# Nanobody variants against a DUF4304 domain-containing protein

The target is a DUF4304 domain-containing protein from Actinomycetes.

Target sequence: MVKTILVEALNEVFKPLGFRKKSTNWYRVSGDLYCVVSVQDSSWDESCYVNIGFAPAAKVKASWLPESKCLVRFRADTITSISREGLDLLSGEVAEAGGEGGLRVALVEKVASPVARAVNSIDNIQGLTSLLRTSISDQVFIHREIRDELLAEG

Starting nanobody, numbered sequentially along the chain: EVQLVESGGGLVQPGGSLRLSCAASGFTISYLPVGWFRQAPGQEREFVALINRLGSGTDYSDSAKGRFTISRDNAKNTVYLQMNSLKPEDTGVYFCAALNPFDYSTDRAESAYWGQGTQVTVSS

All structures and binding outcomes described here are computed predictions, and none has been measured experimentally.

Trial 1. G57K, in CDR2, far outperforms the starting design in silico and is carried forward. Gly57 only grazes target Glu93, whereas the lysine lies against target Trp44 and hydrogen-bonds to its backbone. The pose also shifts: binder Thr28 meets target Arg84 and Leu87, while binder Leu99 and Arg108 leave Trp44. The gain may reflect this rearrangement as well as the lysine's reach.

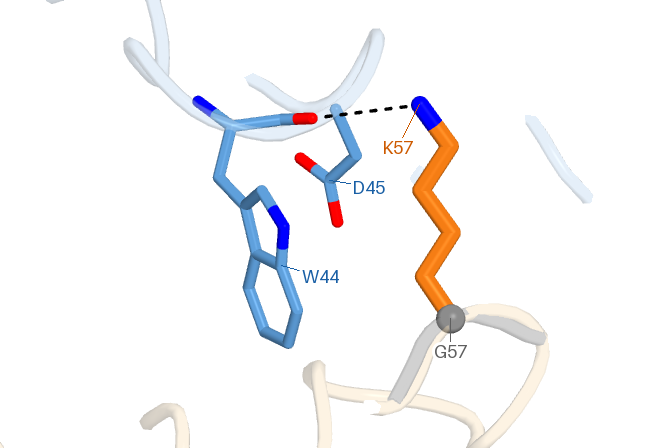
G57K near target Trp44 and Asp45, with the old binder laid onto the new pose, the old side chain gray, the new one orange and target residues blue. In every panel, a dashed line is a polar contact in that particular model; some don't hold up in repeat predictions, and the text doesn't count them.

Trial 2. Y31F with L50W scores far below the best design so far. In CDR1, Tyr31 rests against target Tyr49, Arg75, Asp77 and Leu87 and hydrogen-bonds to the Val50 backbone, while Leu50 in CDR2 contacts target Trp44. The variant cannot be placed reliably, so the lost hydroxyl and the added bulk both remain possible causes.

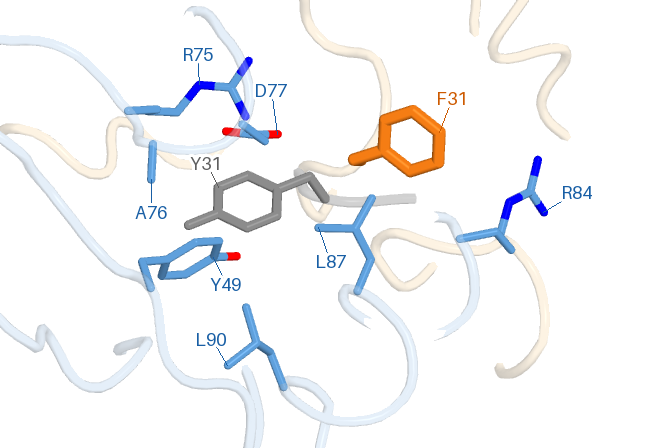
Y31F, with target residues including Tyr49, Arg75, Asp77 and Leu87.

Trial 3. I51F is predicted to diminish binding sharply. Ile51 in CDR2 merely brushes target Trp44, and the phenylalanine finds no lasting partner. Binder Val2 loses target Gln139, and binder Thr28 loses target Arg84 and Leu87, suggesting that the larger ring acts indirectly by changing how the nanobody sits.

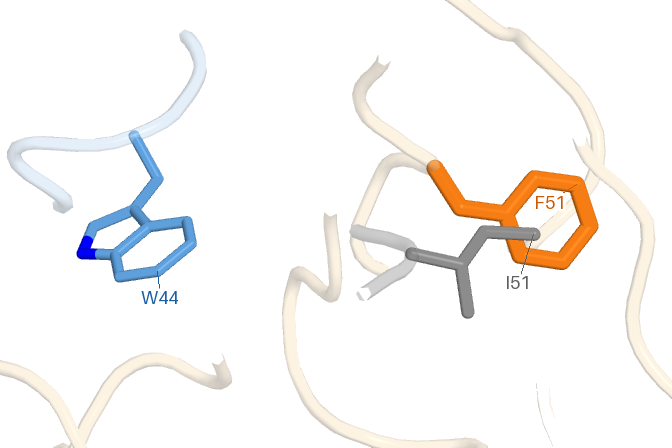
I51F beside target Trp44.

Trial 4. Y104N with Y113K comes out far behind in the prediction. In CDR3, Asn104 contacts target Gln40, which Tyr104 only skims in this pose. Binder Tyr113 packs against and hydrogen-bonds to target Arg75, but the lysine just grazes target Asp138. A positive side chain is plausibly a poor partner for arginine, although the two mutations are not separated here.

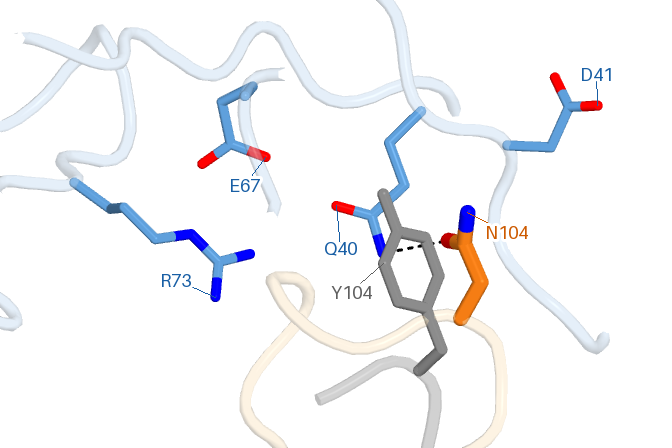
Y104N with target Gln40, Asp41, Glu67 and Arg73.

Trial 5. L99E with A109Q scores above the best design so far, and both CDR3 mutations are carried forward. Leu99 has no stable target contact. In a shifted pose, Glu99 hydrogen-bonds to target Ser42, Ser43 and Tyr49 and to the Ser43 backbone, and lies against Trp44. A carboxylate suits this cluster of hydroxyl donors. Binder position 109 makes no lasting contact before or after, so Glu99 is the likelier contributor, though this trial does not isolate it.

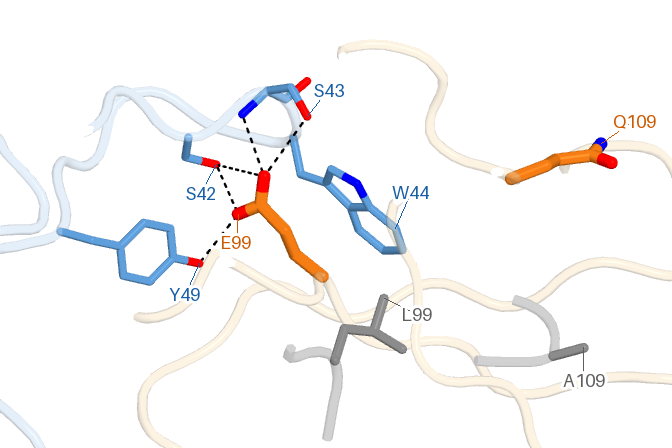
L99E and A109Q with target Ser42, Ser43, Trp44 and Tyr49.

Trial 6. P33Q with A98S is expected to hurt binding greatly. Pro33 in CDR1 sits against target Trp44 and Asp45. The glutamine keeps the Trp44 contact and adds hydrogen bonds to target Ser42, Asp45 and Ser47, while binder position 98 stays marginal. However, binder Ser30 and Tyr31 lose target Arg84. The new bonds may not make up for a disturbed loop.

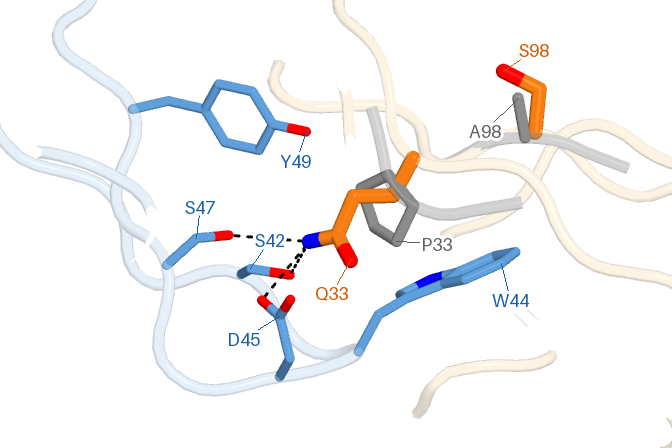
P33Q and A98S with target Ser42, Trp44, Asp45, Ser47 and Tyr49.

Trial 7. Y113A underperforms the best design so far in silico. In the current pose, neither tyrosine nor alanine at this CDR3 position engages the target consistently, so the contacts do not explain the loss.

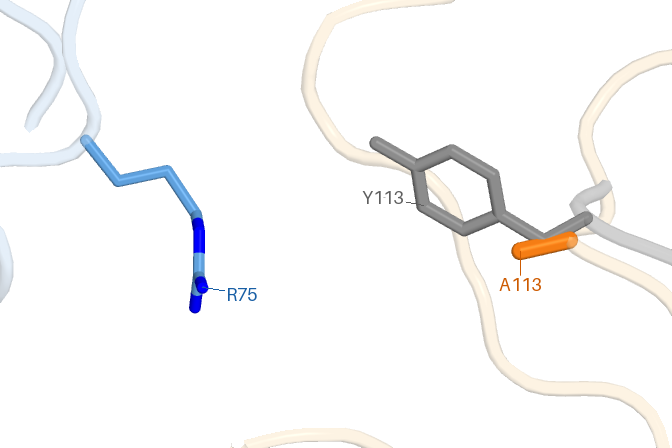
Y113A shown with target Arg75.

Trial 8. Y31L with D103E scores about level with the best design so far and is not kept. Binder Leu31 retains the tyrosine's packing against target Asp77, Arg84 and Leu87, suggesting that a sizeable nonpolar group can replace the ring. Either acid at CDR3 position 103 only brushes target Gln40.

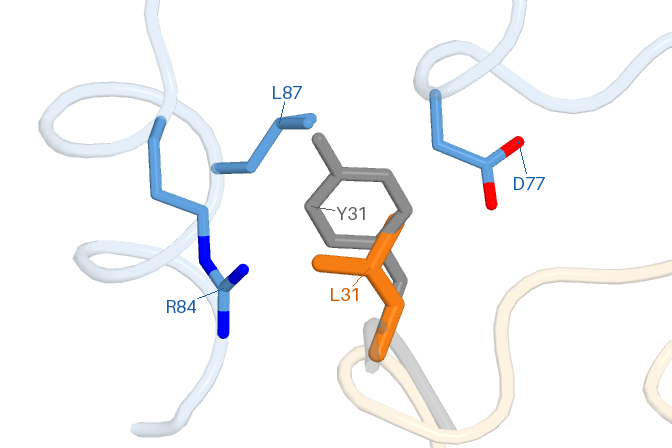
Y31L with target Asp77, Arg84 and Leu87.

Trial 9. L32I with Y104N falls far behind in the prediction. Binder Ile32 contacts target Tyr49, as the leucine does. Binder Tyr104 now lies against target Gln40 and Ser68 and hydrogen-bonds to Asn51 and Glu67, whereas the asparagine loses those bonds and most of the packing. It is probably too short, although L32I may share responsibility.

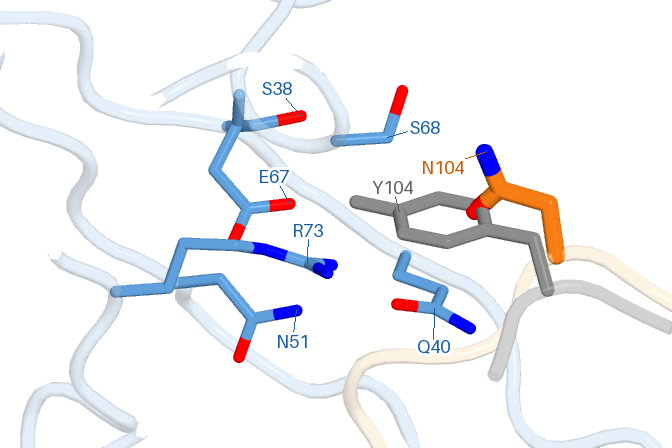
Y104N among target residues including Gln40, Asn51, Glu67 and Ser68.

Trial 10. Y31G is predicted to diminish binding greatly. Removing this CDR1 side chain gives up the packing against target Asp77, Arg84 and Leu87, and binder Ser30 loses its hydrogen bond to Arg84. Together with the leucine variant, this suggests that the patch needs side-chain bulk to cover it.

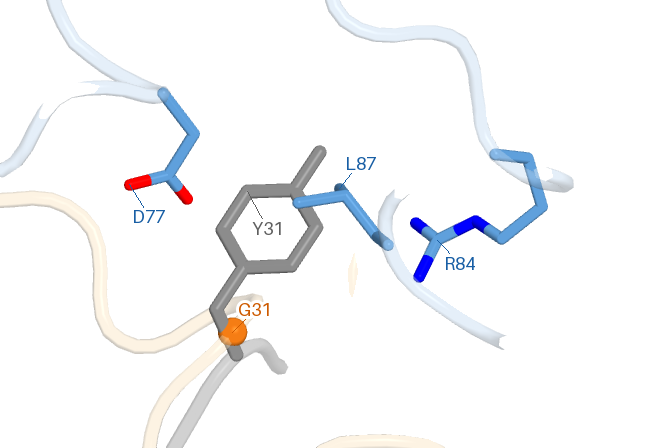
Y31G with target Asp77, Arg84 and Leu87.

Trial 11. S111W scores far below the best design so far. Ser111 in CDR3 hydrogen-bonds to target Trp44, but its replacement holds no stable contact, and binder Phe102 loses target Phe141. A large indole may not fit where the small hydroxyl does.

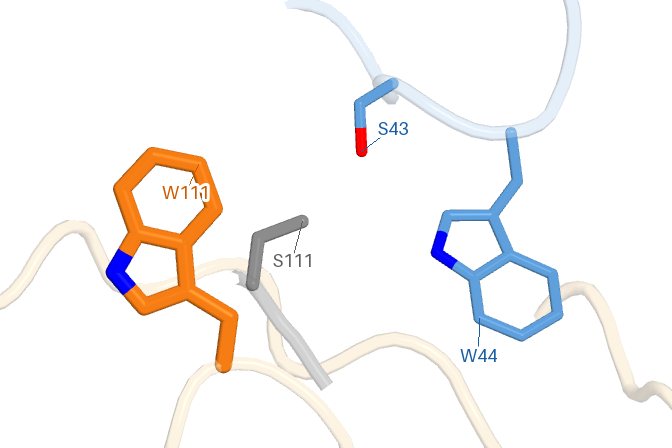
S111W with target Ser43 and Trp44.

Trial 12. L32N with L50M underperforms by a wide margin in silico. Binder position 32 trades packing against target Tyr49 for a hydrogen bond to target Arg75, while binder Met50 keeps the leucine's contact with target Trp44. Lost hydrophobic cover on Tyr49 is a plausible cause, but the more flexible methionine could also contribute.

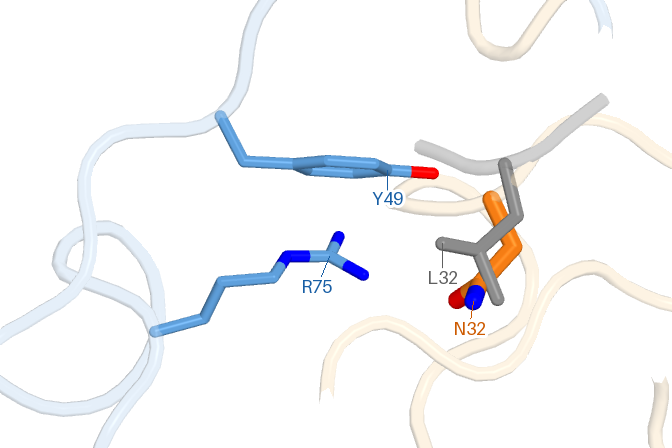
L32N with target Tyr49 and Arg75.

Trial 13. E99T is expected to hurt binding severely. The variant yields no dependable pose, so its contacts cannot be read. Threonine is shorter than glutamate and uncharged, and presumably cannot reproduce the hydrogen bonds to target Ser42, Ser43 and Tyr49.

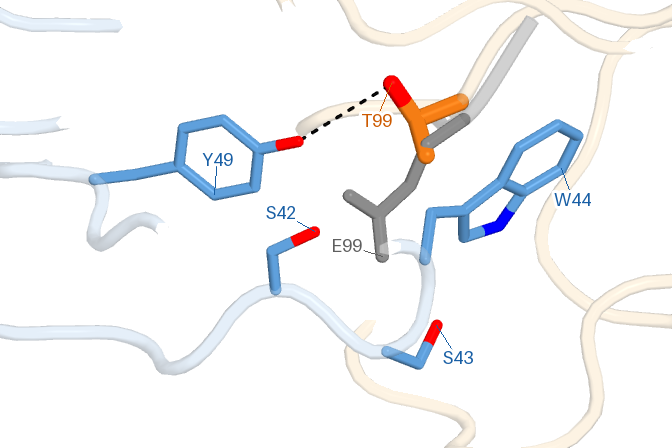
E99T with target Ser42, Ser43, Trp44 and Tyr49.

Trial 14. E99M comes out far behind in the prediction. Methionine has roughly glutamate's length but makes no persistent contact with the target's hydroxyl cluster, and binder Lys57 loses a salt bridge to target Glu93. The leucine, threonine and methionine variants together suggest that position 99 needs both reach and a strong hydrogen-bond acceptor.

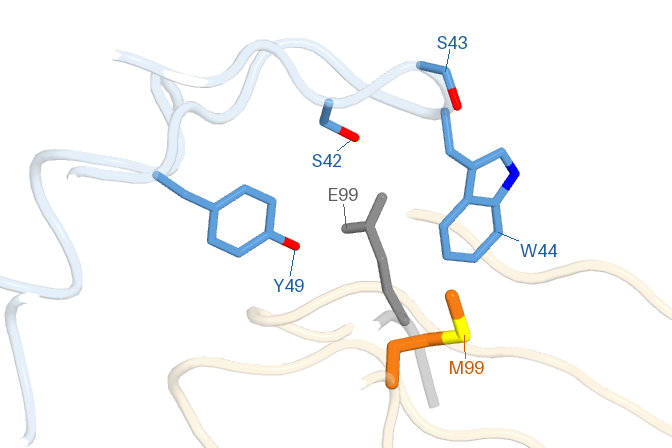
E99M with target Ser42, Ser43, Trp44 and Tyr49.

Trial 15. G35S with Y104R leaves predicted binding essentially unchanged and is not kept. Binder Arg104 preserves the packing against target Gln40 and Ser68 and forms a salt bridge with Glu67. That benefit may be offset by the lost bond to target Asn51 and the nearby positive charge of target Arg73. Binder Ser35 gains contact with target Trp44 as binder Leu50 loses it.

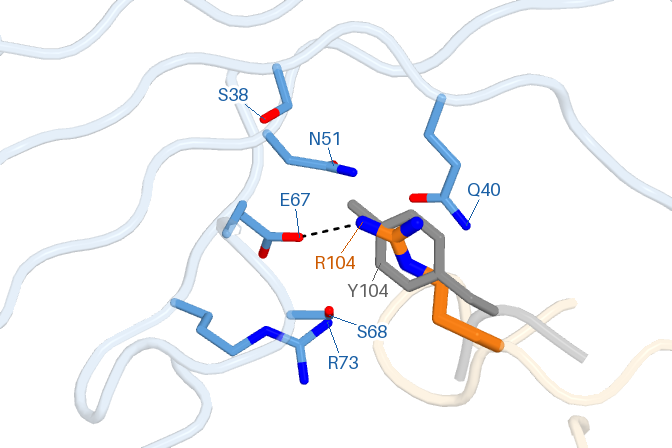
Y104R among target residues including Gln40, Asn51, Glu67, Ser68 and Arg73.

Trial 16. Y31D with T106N scores below the best design so far. Binder Asp31 replaces the tyrosine's packing with salt bridges to target Arg75 and Arg84, but lies close to the negative target Asp77. Repulsion and lost contact with target Leu87 may outweigh the new attraction. Binder position 106 only skims target Ser43 either way, though its effect is not isolated.

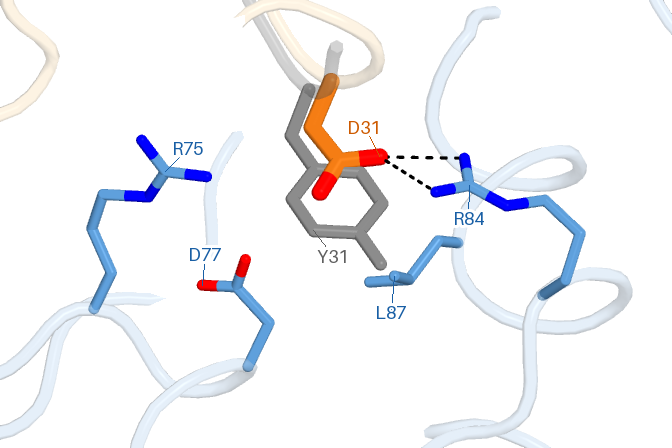
Y31D with target Arg75, Asp77, Arg84 and Leu87.

Trial 17. Y104F is predicted to diminish binding sharply. The ring still rests against target Gln40 and Ser68, but the hydrogen bonds to Asn51 and Glu67 disappear, along with some contacts of binder Ser30, Tyr31 and Phe102. Only a hydroxyl is removed, which points to the polar tip as important here and fits the tolerance of arginine.

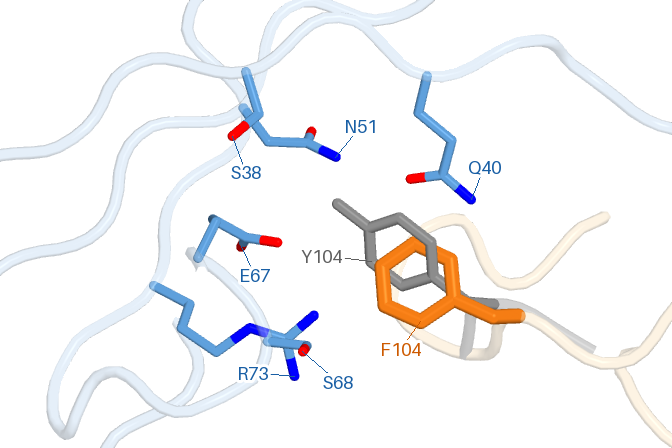
Y104F among target residues including Gln40, Asn51, Glu67 and Ser68.

Trial 18. N52S with D103I comes out ahead in the prediction, and both mutations are kept. In CDR2, Ser52 retains the asparagine's contact with target Asp45 and adds a hydrogen bond to target Glu93. The backbones of binder Arg53 and Leu54 also bond to Glu93, which gives up its salt bridge with binder Lys57. The smaller serine may let the loop close around this carboxylate. Binder Ile103, like the aspartate, only grazes target Gln40, but a contribution from it cannot be excluded.

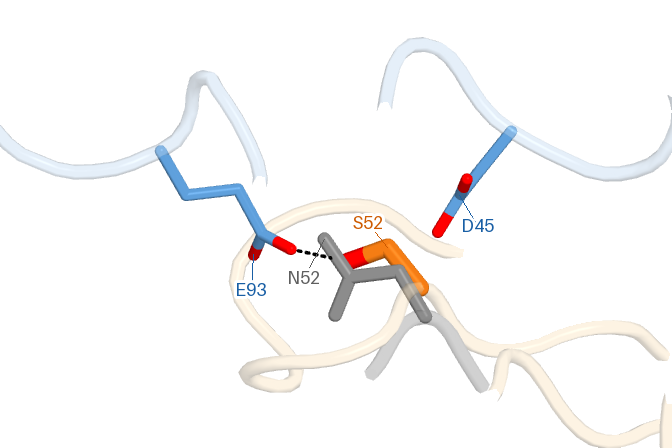
N52S with target Asp45 and Glu93.

The best design overall is that of trial 18, which carries N52S, G57K, L99E, D103I and A109Q. It far outperforms the starting design in silico, and its interface is predicted with confidence.

Final sequence: EVQLVESGGGLVQPGGSLRLSCAASGFTISYLPVGWFRQAPGQEREFVALISRLGSKTDYSDSAKGRFTISRDNAKNTVYLQMNSLKPEDTGVYFCAAENPFIYSTDRQESAYWGQGTQVTVSS

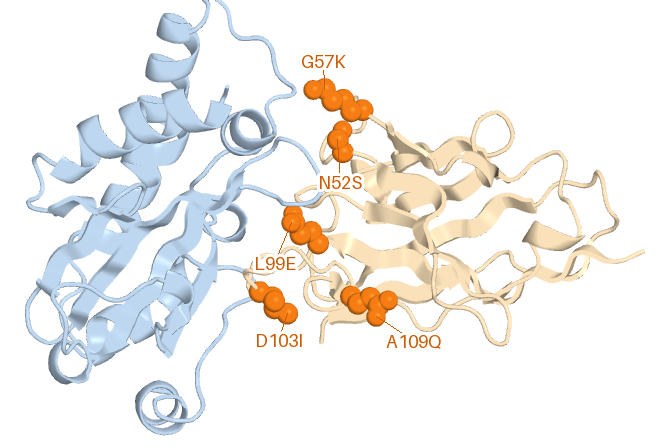
The whole final complex, with the target pale blue, the binder pale orange and the side chains that differ from the start as orange spheres.

Against this target, the predictions favor a binder that combines well-placed polar groups with nonpolar cover. In CDR3, they favor glutamate at 99, facing target Ser42, Ser43 and Tyr49, and a long side chain with a polar tip at 104 to reach target Glu67. Tyrosine fills that role, and arginine appears tolerated. In CDR1, position 31 is best served by a bulky uncharged residue against target Asp77, Arg84 and Leu87.

Target Trp44 is surrounded by binder Pro33, Leu50, Ala97, Glu99, Arg108 and Ala112, while binder Phe102, which is never varied, covers target Arg73, Gln139 and Phe141. In CDR2, the predictions prefer lysine to glycine at 57, where it finally pairs with target Glu46. On the weaker evidence of paired mutations, they also favor Leu32 against target Tyr49 and a small serine at 52, in a loop that offers backbone hydrogen bonds to target Glu93.

The predictions disfavor short or nonpolar residues at binder position 99, phenylalanine or asparagine at 104, glycine or aspartate at 31, large aromatics at 51 and 111, and truncation of Tyr113. They also argue against adding hydrogen bonds or salt bridges in CDR1 at the expense of its existing packing.